Student: The target is the copper chaperone PCu(A)C from Alphaproteobacteria: MDYGNSQRRWLTMAIVLAWRAVSSRSAAAQDRLPVPLVVSGAWAQAVPPEARESKGFVIVRNTGTTMDRLVSAWSPDVETVRLRERDPVSATEFRPAAEGLPVPTDGTLTMEAEGPHLALNGLRQPLRSGDMIRVFLRFERAGEIAVELRGHDH

The starting binder is this nanobody: QVQLQESGGGLVQPGGSLRLSCAASGFTFSSLSMYWVRQAPEKGLEWVSTILSIGNSTYYKDSVKGRFTVSRDNAKNTLYLQMNSLKPEDAAQYYCATHDPSTRLFGYRGQGTQVTVSS

Structure prediction before any mutation:
């Protein structure tokens, strides 16, 4: 399998970025254009009043032509937000998503209790059914996207 | 290198108004979400407001919502905070900020500008 041609095509794509007149106009207009990411299905597990931890979930659809990556998240309503993914060696364990969570081109990142998720640590307020947590998701290419996680009983 | 410089602080009476400015350089300003954070004496940094890089969507800490307005001018690389109906609890050193990509929340911020509210 010869990746040399693929690497040269990617280097050619990097040289196509020297096509700056078009890219610069696109970059200058991007303040007003929609992001290629659509975030939906945003919720968090409601927990007992004294609980300090929960899990949050979103669905991220990438309608663009370039892969993106969720690299971090934060919230003013919790002390820390961590990205978790399934451990590839132990199917029942989770680990930190150290390289972030990919959002494939024309594809979807789906978070769920048994898959990738947001670990919400240090809740500053109770998280009951119907309560909301503000979360800012930082993507490598799209920048930051705000979502509200609605508390839901499970 | 990211450089941020806040200005526009001062002394006001309760109920007064101030407009803070933040001049930015060393990065593509229009591509980053920007934040106002504040710090009162002997307290940690407190998030005040967010303005996203795309769509100009704005978000506020509950206690300032309706009184403060964040905005940006991408042509001038400048972030603003209009602060109305100021209260004594709003007195703090105010910083504009963005995230350090590798290490910590609000890792890039300026020297700040002082807001003092006195009766």

How does it sit on the target?

Tutor: The model cannot place it reliably, so its contacts are unknown. All structures and binding outcomes here are computed, with no experiment behind them. Residues are numbered sequentially along each chain, not by an antibody scheme.

Student: Weaker or stronger: the binder with Y to K at position 35 in CDR1 and G to H at position 55 in CDR2?

Tutor: Weaker, by prediction. This variant also lacks a dependable pose, and neither swap can be blamed alone.

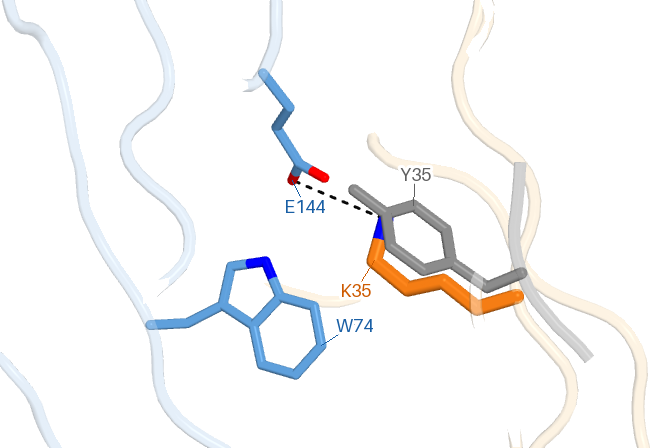
Y to K at position 35 near target W74 and E144, with the old side chain gray, the new one orange and target residues blue. Each close-up shows one of several predicted models, with close polar atoms joined by dashes; the description keeps to bonds found in a majority of the models.

Student: Should I prioritize H to T at position 99 with P to Y at position 101, both in CDR3?

Tutor: No, predicted binding falls. Losing proline may make the loop floppier, but there are no trustworthy contacts to support that.

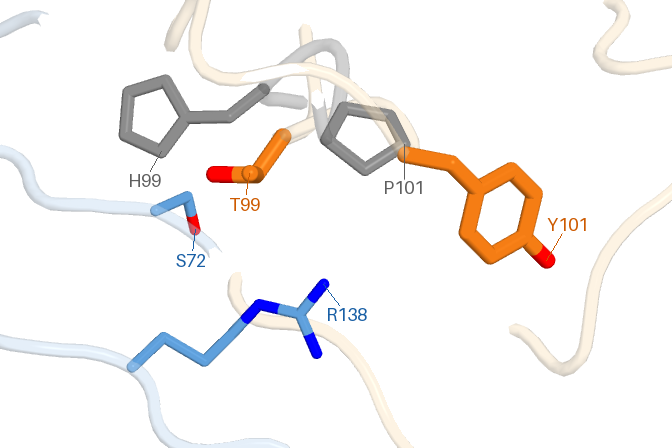
H to T at position 99 and P to Y at position 101, with target S72 and R138.

Student: Does the variant with G to Q at position 55 bind more tightly than the running best?

Tutor: No, less tightly in the model. Glycine gives way to a long polar side chain, and the binder's placement stays uncertain.

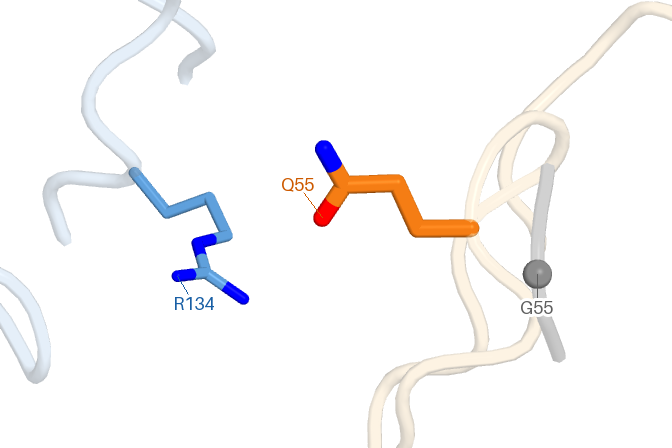
G to Q at position 55, with target R134.

Student: Does Y to K at position 59 in CDR2, with D to G at position 100 in CDR3, strengthen or weaken the complex?

Tutor: It is predicted to weaken it. Both swaps make the binder more positive, but without a settled pose I cannot say whether charge is the cause.

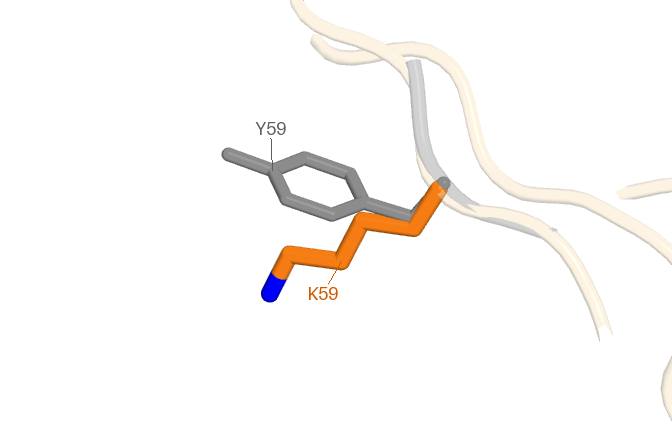
Y to K at position 59, with no target residue close enough to draw.

Student: Would G to N at position 55 leave the binder binding any differently?

Tutor: Yes, more weakly, the model suggests. Asparagine can often adopt glycine's unusual backbone angles, yet no reliable interface appears.

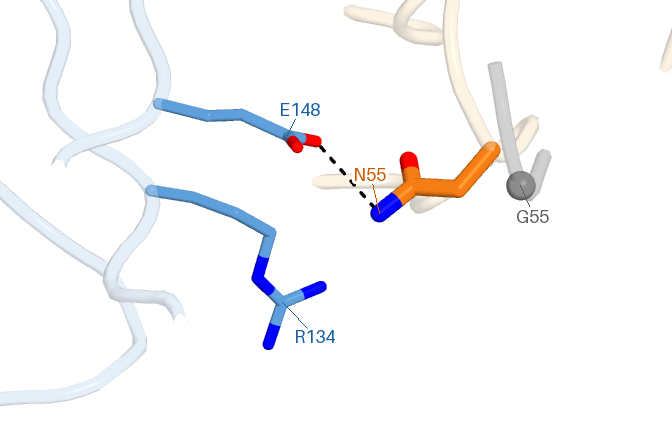
G to N at position 55, with target R134 and E148.

Student: Would F to H at position 106 in CDR3 tighten or loosen the grip?

Tutor: Loosen it, as modelled. The ring becomes smaller and more polar, though neither version has contacts I can trust.

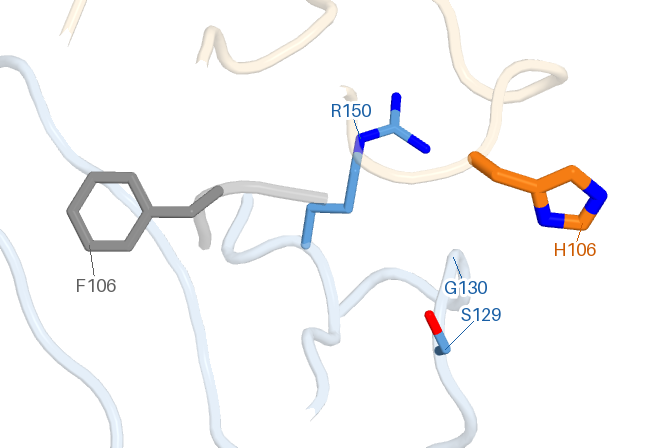
F to H at position 106, with target S129, G130 and R150.

Student: Weaker or stronger with S to D at position 33 in CDR1?

Tutor: The prediction is weaker. A carboxylate costs more to bury than a hydroxyl, which might matter, but the pose remains unresolved.

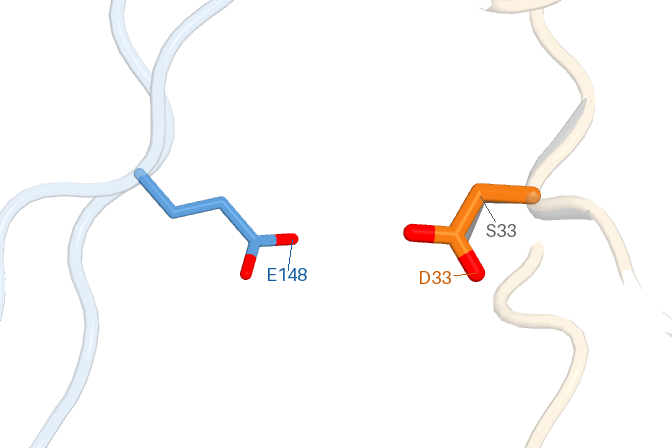
S to D at position 33, with target E148.

Student: Should I prioritize Y to F at position 59?

Tutor: No, expected binding drops. Only the hydroxyl is removed, so it may be useful, although no dependable contact shows how.

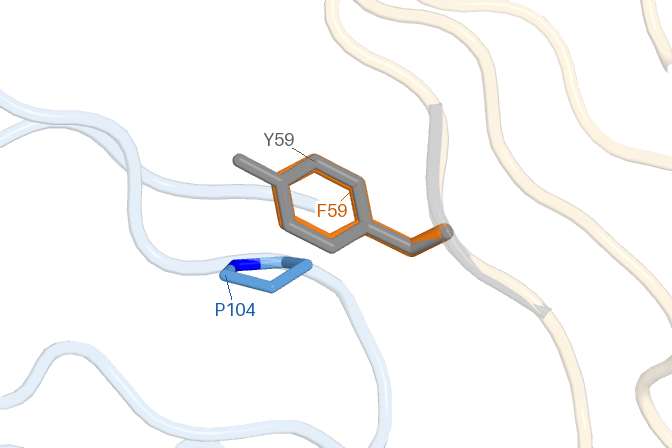
Y to F at position 59, with target P104.

Student: Does I to E at position 54 in CDR2 give tighter binding than the running best?

Tutor: No, computed binding is looser. A hydrophobic side chain becomes charged, and the binder still finds no definite site.

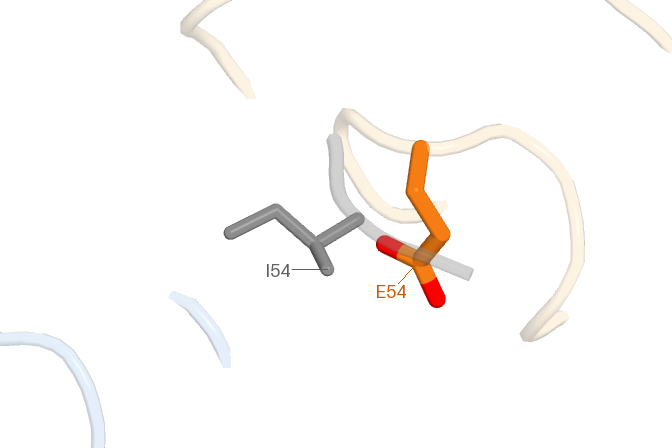
I to E at position 54, with no target residue near enough to show.

Student: Does L to R at position 52 in CDR2 strengthen or weaken the complex?

Tutor: It weakens the predicted complex, again with no clear pose to explain why. The starting design remains the running best.

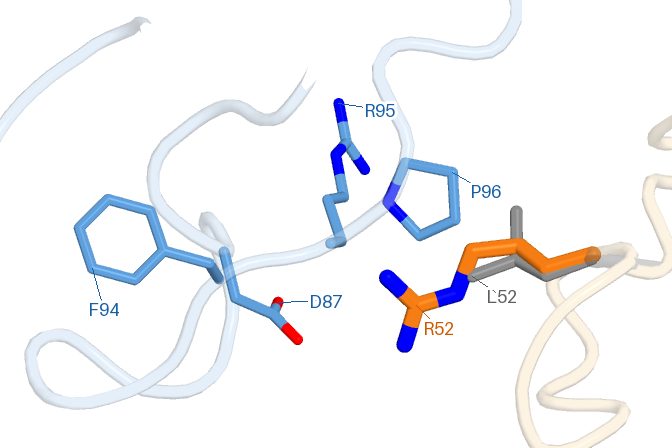
L to R at position 52, with target D87, F94, R95 and P96.

Student: Would T to G at position 103 in CDR3 make the binder bind any differently?

Tutor: Yes, far more strongly by prediction, and this becomes the running best. The binder now has a defined pose, in which G103 only grazes target R138. So slight a contact hardly explains the gain. Perhaps glycine permits a turn that threonine resists, or removes an obstructing side chain, letting other residues reach the target.

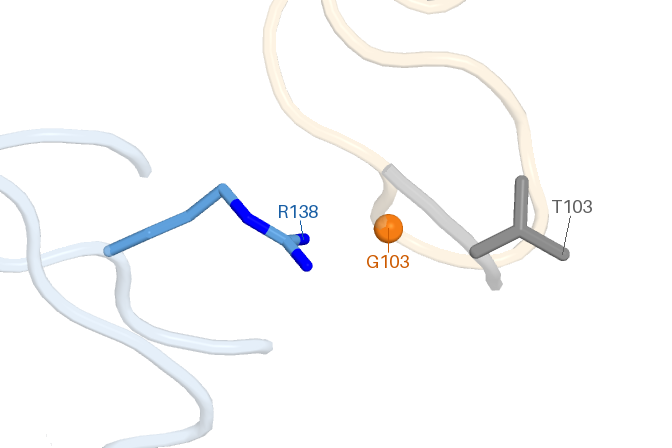
T to G at position 103, with target R138.

Student: Binder T50 in CDR2 rests against target F136. Would T to W at position 50 tighten or loosen the grip?

Tutor: Loosen it greatly, in the model. The reliable pose is lost. Threonine already reaches the target's ring, so there is probably no room for a bulky indole. T50 stays.

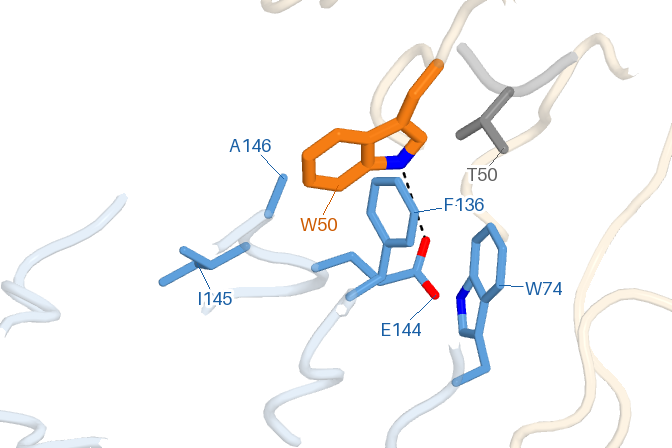
T to W at position 50, with target W74, F136, E144, I145 and A146.

Student: Binder L105 in CDR3 lies against target W74. Weaker or stronger with L to P at position 105?

Tutor: Stronger, as predicted, so P105 joins G103 in the running best. Proline meets the same W74. Its compact ring suits a flat aromatic face, and its restricted backbone may help hold the loop in a binding shape.

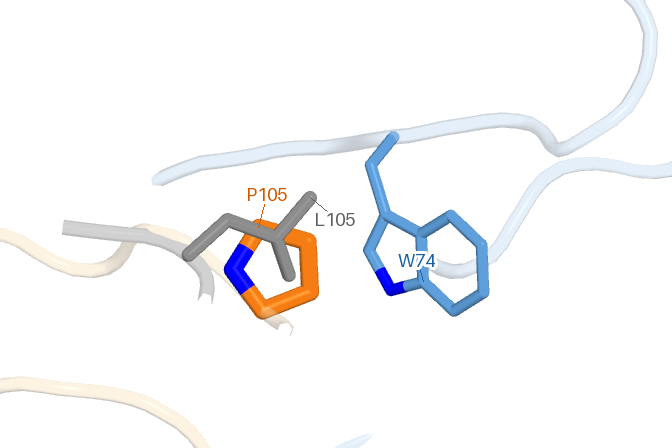
L to P at position 105, with target W74.

Student: Binder Y59 contacts target F136 and A146. Should I prioritize Y to R at position 59?

Tutor: No, predicted binding falls sharply, and Y59 stays. The variant can no longer be placed with confidence. A flexible, charged side chain is probably a poor substitute for tyrosine on this nonpolar patch. Since phenylalanine also does worse in the starting design, both ring and hydroxyl may count.

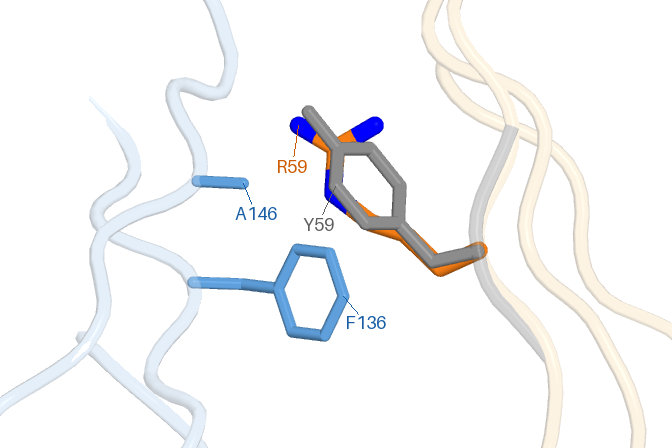
Y to R at position 59, with target F136 and A146.

Student: Neither binder L32 in CDR1 nor G55 touches the target consistently. Does L to S at position 32, with G to L at position 55, bind more tightly than the running best?

Tutor: Yes, more tightly in the prediction, and both swaps carry forward. S32 makes no lasting contact either, while L55 leans on target P34. That added nonpolar contact is a plausible reason, and fits the poorer results with polar residues at position 55. Those come from a different background, however, and S32 could act through loop shape, so neither swap earns the credit alone.

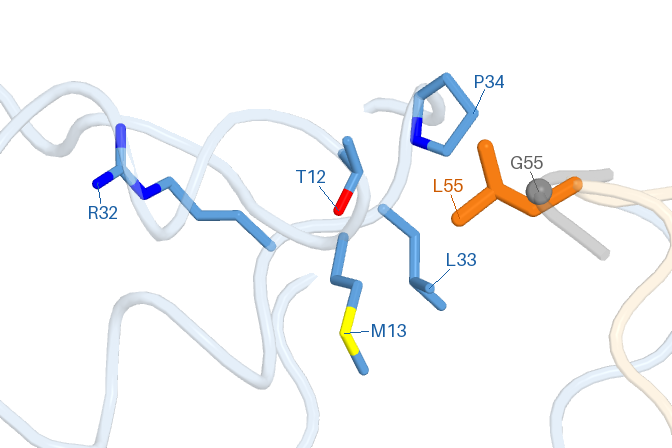
G to L at position 55, with target T12, M13, R32, L33 and P34.

Student: Binder P105 sits against target W74. Would P to W at position 105 tighten or loosen the grip?

Tutor: Loosen it, by prediction, so P105 stays. Tryptophan still touches W74, but the binder shifts and its F106 loses contact with that same residue. The larger ring seems to take up space at its neighbour's expense.

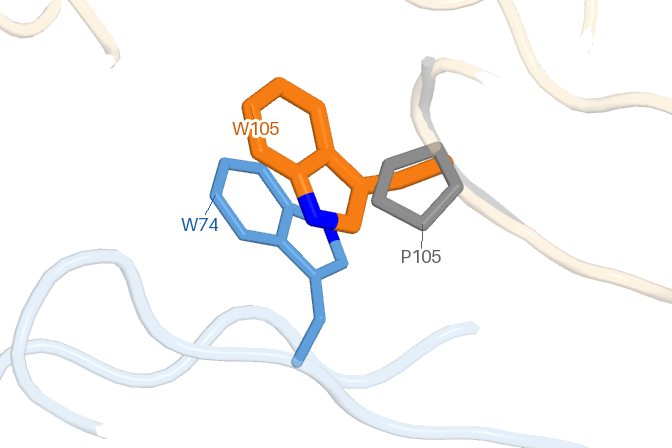
P to W at position 105, with target W74.

Student: Which design ranks best overall?

Tutor: The one combining L to S at position 32, G to L at position 55, T to G at position 103 and L to P at position 105. Its interface is confidently modelled, and its predicted binding is far better than the start's.

Its sequence is: QVQLQESGGGLVQPGGSLRLSCAASGFTFSSSSMYWVRQAPEKGLEWVSTILSILNSTYYKDSVKGRFTVSRDNAKNTLYLQMNSLKPEDAAQYYCATHDPSGRPFGYRGQGTQVTVSS

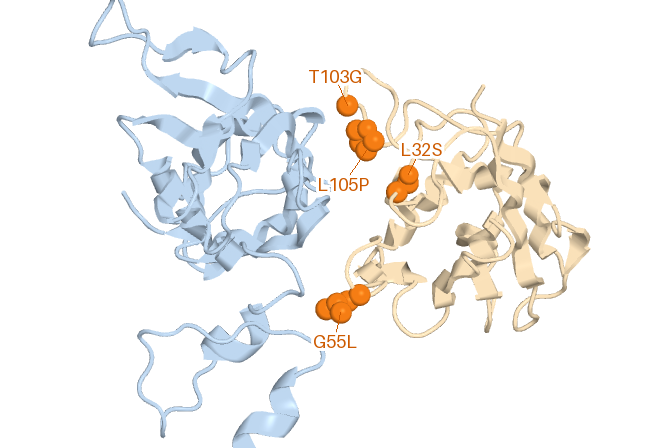
The whole final complex, with the target pale blue, the binder pale orange and side chains that differ from the start as orange spheres.

Student: What does this target want from a binder?

Tutor: The predictions favor close, largely nonpolar packing over two aromatic residues on the target's strands, W74 and F136. Binder Y35, P105, F106 and framework W47 gather around W74, while binder T50, L52 and Y59 cover F136. Binder I54 meets the target loop from L33 to V35, with L55 joining it at P34, and binder H99 lies against target R138.

Polar contacts complete the site. Binder S33 and Y35 hydrogen-bond to target E144. Target R134 forms a salt bridge with binder D62 and a backbone hydrogen bond with binder Y60, both in the framework.

On the binder, the predictions favor glycine at 103 most clearly, then compact proline at 105, along with keeping threonine at 50 and tyrosine at 59. Leucine at 55 is supported in combination with serine at 32. They disfavor tryptophan's bulk at 50 or 105 and arginine at 59. More tentatively, since those variants have no reliable pose, they also argue against charges at 33, 52 or 54 and polar replacements at 55 or 106.